Interviewer: The starting design is a 64-residue minibinder: SMLEELLKELKKYAKKYGIPFHAAFYFFYGIKDYLLKAYDKDPEEGKRLTRLEVKEFYDEHVKN

Its target is a DUF1697 domain-containing protein from Actinomycetota: MNRYAAWLRGIMPSNPNMRNEKLRAVFEGLGFEGVGSVLASGNIVFGSAETDTAAMESRIQEALRSELGIGGGTIIRSRGELQALVDSDPFPGLTHGRGTYLTTTFIKSRPDTLPPEVPASLDAAVRIVGYDRTAAALLAVIDNSVAGTPNHMAWMETVYGKEITTRTWLTVQKVLAKL

Backbone model:
């Protein structure tokens, strides 16, 4: 039995059809085991003997669309992939807090190479510090003391399309702890 | 534009809750299209949903 996290895009916790109890019920109805949730932004943990994560992503996304009207994307990462990411210590010497946000963006297409840097003219507050190839996760630091136009997500969607999902580093660690 | 109205409301409520605007925008980008649909149908509903989502973000990521 393998453990997985599903990172759901487009989840609005204020929408009754997108609350964790509804999301978990969809996963349980698909036959996944040990289904749980972490926080309210669509972070679902589950177990399956399946190893084809692309197939699971498609089944989950279709079920969310058909049962709950949720059209956002689904990205799955295994416990092993997330453990390796956390073990790599991708933010050495940095602490997530009010002045500095540490972020992880999961990329469904799993690109093989480090993406280009965000141009400073687009968003001076954001610095890409790494790319974890195993989890296909872009690691970025937001300096909340820097004023500027918040264009980094639009740039990322231009590069990777809409099949990306971003979480705080704290959320990633909380999800791993529940796997 | 409706996007400008969304960003105006987001900035206003992020400031009210002491949330850095870049962080608020970063996480709202994934639900932007849903909020814009609400604005298109009823601007007051769009504003209400934006305020609720800022509060949910504050409760989950800032307050605790």
């Amino acid at each position: 039995m393998n453990r997985y996290a599903a990172w759901l895009r487009g989840i609005m916790p204020s929408n009754p059809n997108m609350r964790n109890e509804k999301l978990r019920a969809v996963f349980e109805g698909l036959g996944f085991e040990g289904v749980g949730s972490v926080l309210a932004s669509g972070n679902i943990v589950f177990g399956s003997a399946e190893t084809d994560t692309a197939a699971m992503e498609s089944r989950i996304q279709e079920a969310l669309r058909s049962e709950l009207g949720i059209g956002g994307g689904t990205i799955i990462r295994s416990r092993g992939e997330l453990q390796a990411l956390v073990d790599s210590d991708p933010f050495p010497g940095l602490t997530h807090g009010r002045g500095t946000y540490l972020t992880t963006t999961f990329i469904k297409s799993r690109p093989d190479t480090l993406p280009p840097e965000v141009p400073a003219s687009l968003d001076a507050a954001v610095r890409i510090v790494g790319y974890d190839r195993t989890a296909a996760a872009l690691l970025a630091v937001i300096d909340n003391s820097v004023a500027g136009t918040p264009n980094h997500m639009a740039w990322m969607e231009t590069v990777y399309g809409k099949e990306i999902t971003t979480r705080t580093w704290l959320t990633v660690q909380k999800v791993l702890a529940k796997l | 534009s409706m996007l400008e109205e969304l960003l105006k409301e987001l900035k206003k409520y992020a400031k009210k809750y002491g949330i850095p605007f870049h962080a608020a925008f970063y996480f709202f980008y994934g639900i932007k299209d849903y909020l814009l649909k609400a604005y298109d149908k009823d601007p007051e509903e769009g504003k209400r949903l934006t305020r609720l989502e800022v509060k949910e973000f504050y409760d989950e990521h800032v307050k605790n």

How does the binder sit?

Designer: Its second helix supplies most of the interface, lying against target strand residues such as Tyr101, Ile142 and Thr166, the helix around Met153, and the loop carrying Met12. Its third helix reaches the target loops around Ser14 and Ala40. All structures and binding effects here are computed by a prediction model, not measured.

Interviewer: What does the binder edit A23V do?

Designer: Ala23, in the second helix, rests against target Tyr101. With valine, predicted binding is weaker. The Tyr101 contact stays, but binder His22 loses its hydrogen bond to target Asp123, so the branched side chain may nudge its neighbour.

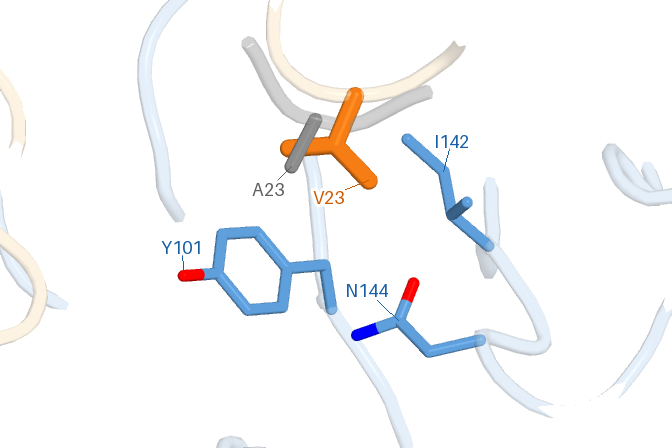
A23V beside target Tyr101, Ile142 and Asn144, with the old side chain gray, the new one orange and target residues blue. These views use one predicted model apiece and draw its polar contacts as dashes; some don't hold up in repeat predictions, and the text doesn't count them.

Interviewer: And Y34R/E60L?

Designer: Binder Tyr34 lies against target Met12 and Met18, while Glu60, in the third helix, touches target Leu39 and hydrogen bonds to the Ala40 backbone. The modelled interaction gets much weaker, and the binder cannot be placed reliably. Putting a charge beside methionines or removing a hydrogen bond could each be responsible.

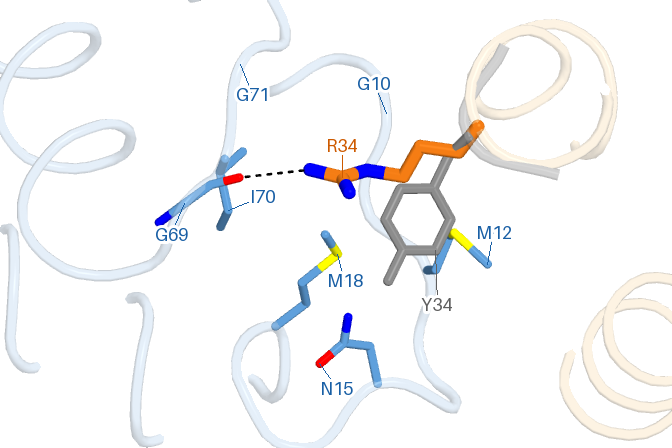
Y34R with target Met12, Asn15 and Met18.

Interviewer: What about I31V?

Designer: Ile31, in the second helix, meets the target loop at Gly10 and Met12. This variant is inferior by the score. Valine keeps both contacts, but hydrogen bonds vanish between binder His22 and target Asp123, and between binder Glu53 and the target's Ser14 backbone. The shorter side chain may let the binder settle differently.

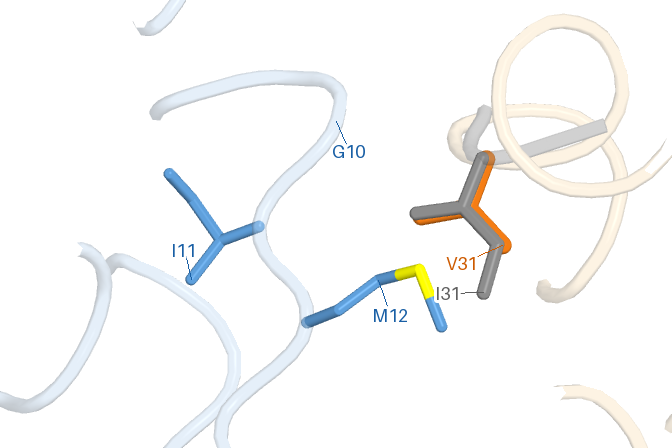
I31V with target Gly10, Ile11 and Met12.

Interviewer: And I31W, at the same position?

Designer: Replacing that isoleucine against target Gly10 and Met12 with tryptophan is predicted to weaken binding greatly. No trustworthy arrangement emerges. The double ring is probably too large to fit so near the loop's backbone.

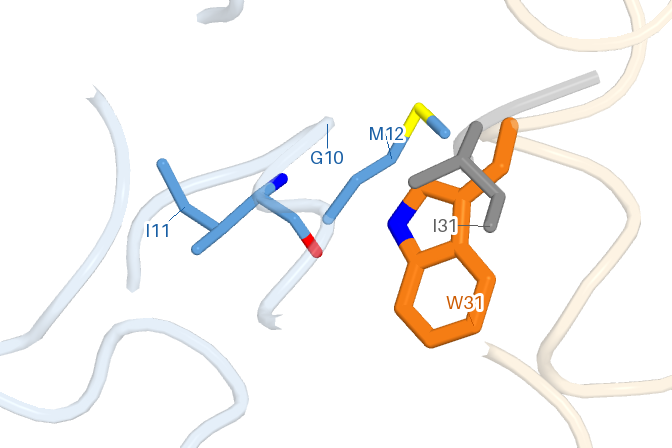
I31W beside the target loop from Gly10 to Met12.

Interviewer: How does P20L fare?

Designer: Pro20 sits in the binder loop before the second helix, touching target Asn144. Predicted binding is weaker. Leucine also reaches target Arg98, and binder His22 trades its hydrogen bond to target Asp123 for one to the Val146 backbone. Proline's rigidity may matter more than added contacts.

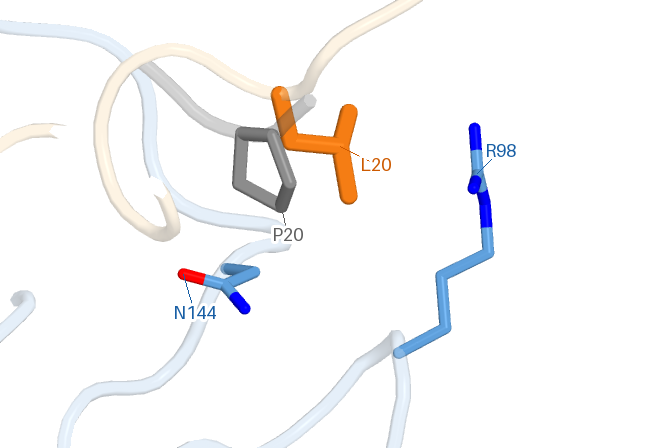
P20L with target Arg98 and Asn144.

Interviewer: What happens with E60R?

Designer: Binder Glu60 touches target Leu39 and Ala40 and bonds to the latter's backbone. The modelled interaction gets weaker. Arginine keeps only the packing against Ala40, probably because it cannot accept a backbone amide's hydrogen bond as a carboxylate can.

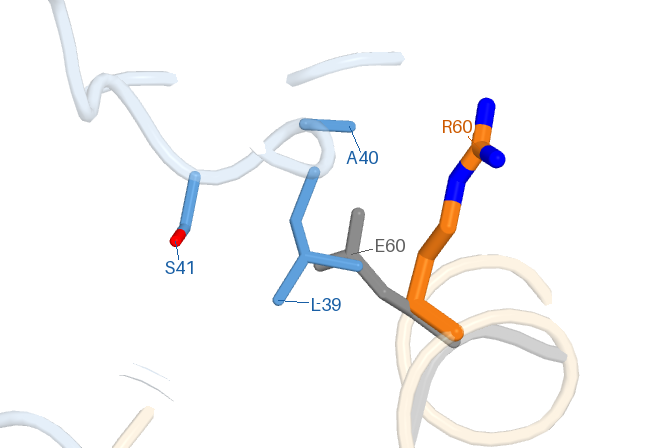
E60R with target Leu39, Ala40 and Ser41.

Interviewer: And L35F?

Designer: Leu35, in the second helix, leans on target Met12. The variant is far inferior by the score, and its placement is too uncertain to read contacts from. A rigid ring may not fit where leucine does.

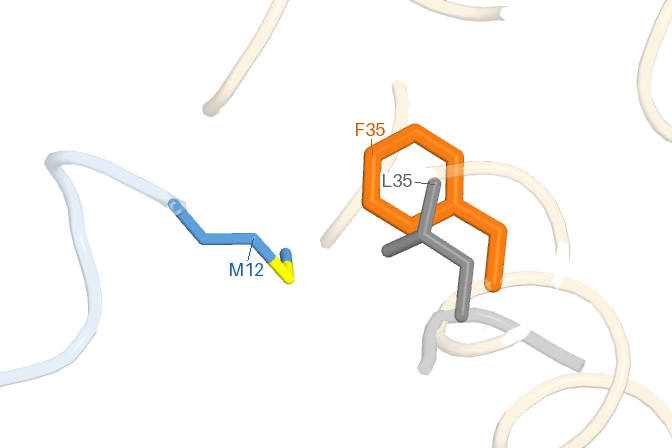
L35F beside target Met12.

Interviewer: What does A23S/Y29V do?

Designer: Binder Ala23 touches target Tyr101, and binder Tyr29 covers Met153, Ala154 and Glu157 on a target helix. Predicted binding is about the same, so the start remains the best design so far. Serine adds a hydrogen bond to target Asn144, while valine gives up Ala154. Both edits may be tolerated, or their effects may cancel.

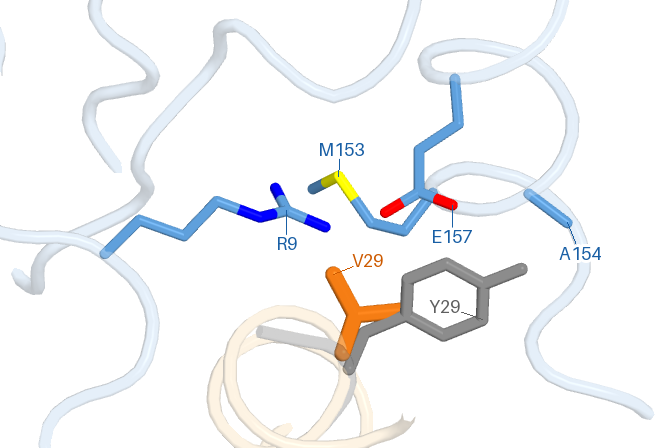
Y29V with target Arg9, Met153, Ala154 and Glu157.

Interviewer: What about G30D?

Designer: Gly30, in the second helix, only grazes target Arg9 and Gly10. Aspartate is predicted to strengthen binding, making this the best design so far. It forms a salt bridge with target Arg9 and a hydrogen bond to Thr165, which suggests that the carboxylate satisfies polar partners glycine left unused. G30D is carried forward.

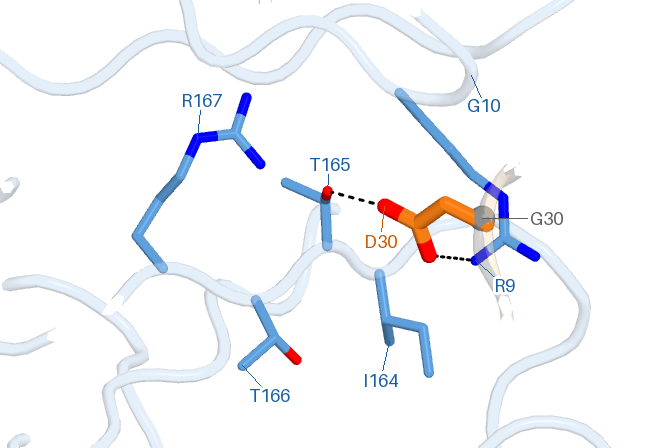
G30D with target Arg9, Gly10, Thr165 and Arg167.

Interviewer: On that background, how does A23V/E60F fare?

Designer: Binder Ala23 still meets target Tyr101, while binder Glu60 touches target Leu39 and hydrogen bonds to Ser41 and the Ala40 backbone. Predicted binding is much weaker. Valine keeps its contact, but phenylalanine hardly reaches the loop. The lost hydrogen bonds are a likely cause, though valine may contribute.

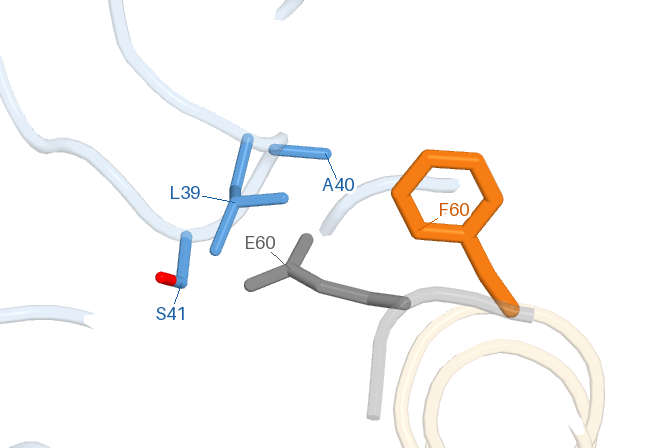
E60F with target Leu39, Ala40 and Ser41.

Interviewer: And P20I/H22F?

Designer: Here binder Pro20 touches target Arg98 and Asn144. Binder His22 bonds to target Asp123 and lies against Ala125, Ile142 and Pro150. The pair is far inferior by the score. Isoleucine retains only Asn144, and phenylalanine finds packing but cannot bond to Asp123. A looser loop, the missing hydrogen bond or both could explain it.

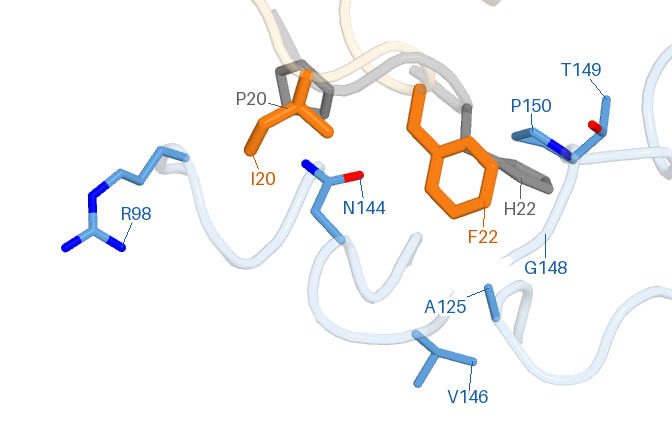
P20I/H22F with target Arg98, Ala125, Asn144 and Pro150.

Interviewer: What does P20Q do?

Designer: It replaces the proline against target Arg98 and Asn144, and the modelled interaction gets weaker. Glutamine touches only Asn144, and binder His22 again swaps target Asp123 for the Val146 backbone. Since polar glutamine and nonpolar leucine behave alike, proline probably helps by shaping the binder's backbone.

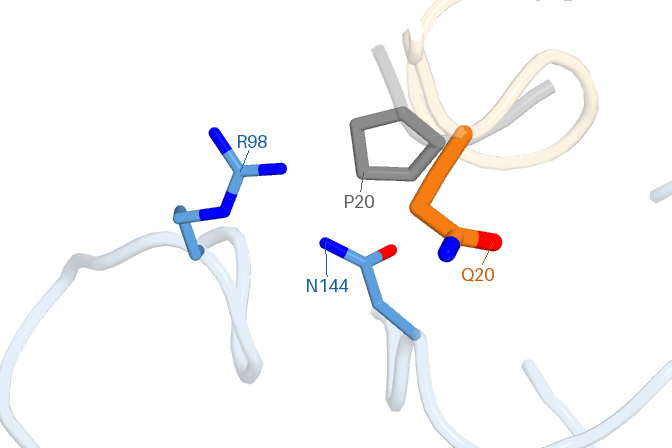
P20Q with target Arg98 and Asn144.

Interviewer: How about Y29M/H61Q?

Designer: Binder Tyr29 covers target Met153, Ala154 and Glu157, while His61, in the third helix, just brushes target Tyr101, Thr168 and Thr171. The variant is about level by the score, and neither edit is kept. Methionine loses Ala154, and glutamine hydrogen bonds to both threonines. Those bonds may merely replace ones made with water.

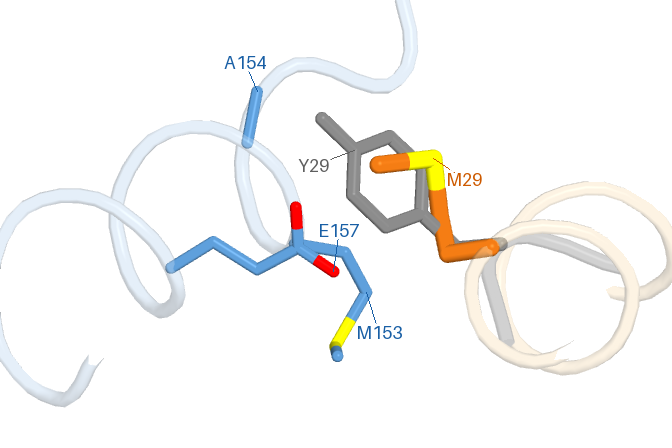
Y29M with target Met153, Ala154 and Glu157.

Interviewer: And Y26T/I31V?

Designer: Tyr26, in the second helix, sits among target Val126, Ile142, His152, Met153 and Thr166, hydrogen bonding to His152. Binder Ile31 meets target Gly10 and Met12. Predicted binding is much stronger, and both edits join G30D in the best design so far.

Threonine keeps the His152 bond and still touches Ile142, Met153 and Thr166, while valine keeps its loop contacts. Binder Phe21, His22 and Phe25 gain contacts with target Pro150, Gly148 and His152 respectively, although binder Asp30 loses its salt bridge to target Arg9. Smaller side chains may let the helix seat better. I31V alone was unfavorable earlier, which points toward Y26T, but no variant isolates that edit, and the two may work together.

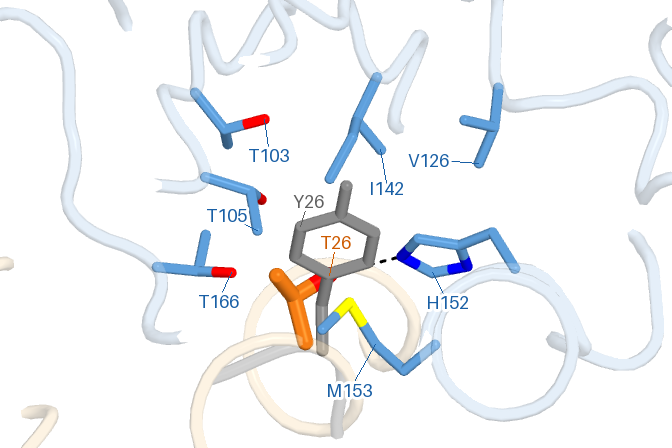
Y26T with target Ile142, His152, Met153 and Thr166.

Interviewer: What does A23V do on this background?

Designer: Binder Ala23 again rests on target Tyr101. The variant is superior by the score, so the edit is kept. Valine now reaches target Ile142 as well, binder Phe27 regains target Thr103, and binder Lys32 is no longer near the like charge of target Arg9. The same edit weakened predicted binding in the starting design, so the intervening edits may have made room for it.

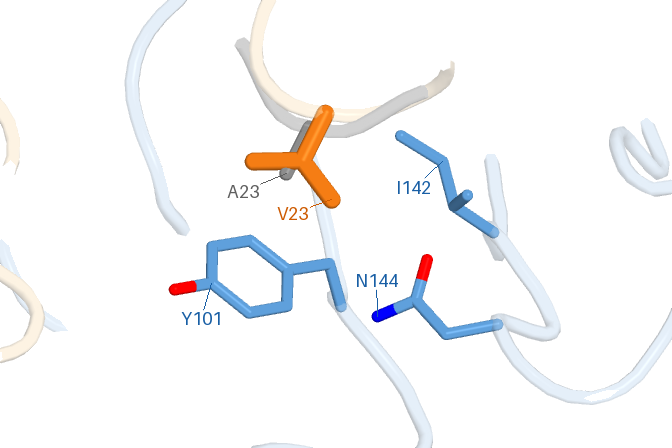
A23V with target Tyr101, Ile142 and Asn144.

Interviewer: Which design is best overall?

Designer: The one carrying A23V/Y26T/G30D/I31V. Its interface is modelled with confidence, and its predicted binding is much stronger than the start's. Its sequence is: SMLEELLKELKKYAKKYGIPFHVAFTFFYDVKDYLLKAYDKDPEEGKRLTRLEVKEFYDEHVKN

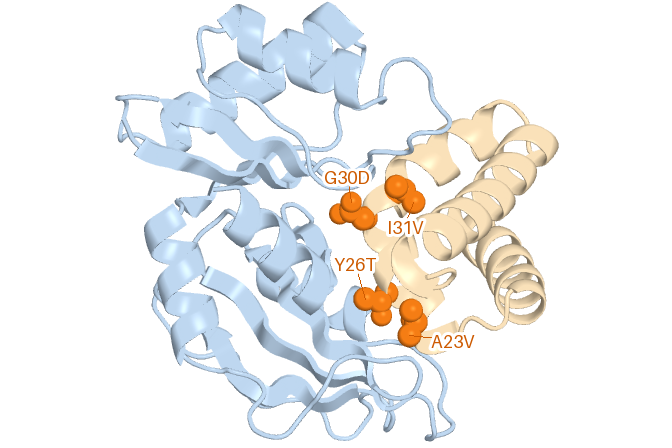
The whole final complex, with the target pale blue, the binder pale orange and side chains that differ from the start as orange spheres.

Interviewer: So what does this target want from a binder?

Designer: The predictions favor compact side chains along the binder's second helix, taken as a set: Val23 against target Tyr101 and Ile142, Thr26 bonding to target His152, and Val31 against target Gly10 and Met12. Neither valine helps alone in the starting design.

They also favor polar anchors around that packing. In the final model, binder Asp30 pairs with target Thr165 and Arg167, binder His22 with target Asp123, and binder Glu60 with the target's Ala40 backbone. Proline is preferred at binder position 20, and binder Tyr34 and Leu35 are worth retaining beside target Met12. Binder positions 29 and 61 look more permissive, though only paired edits support that.

The predictions argue against aromatic bulk at binder positions 31 and 35, against losing the carboxylate at 60, and against assuming that an edit behaves the same once its neighbours change.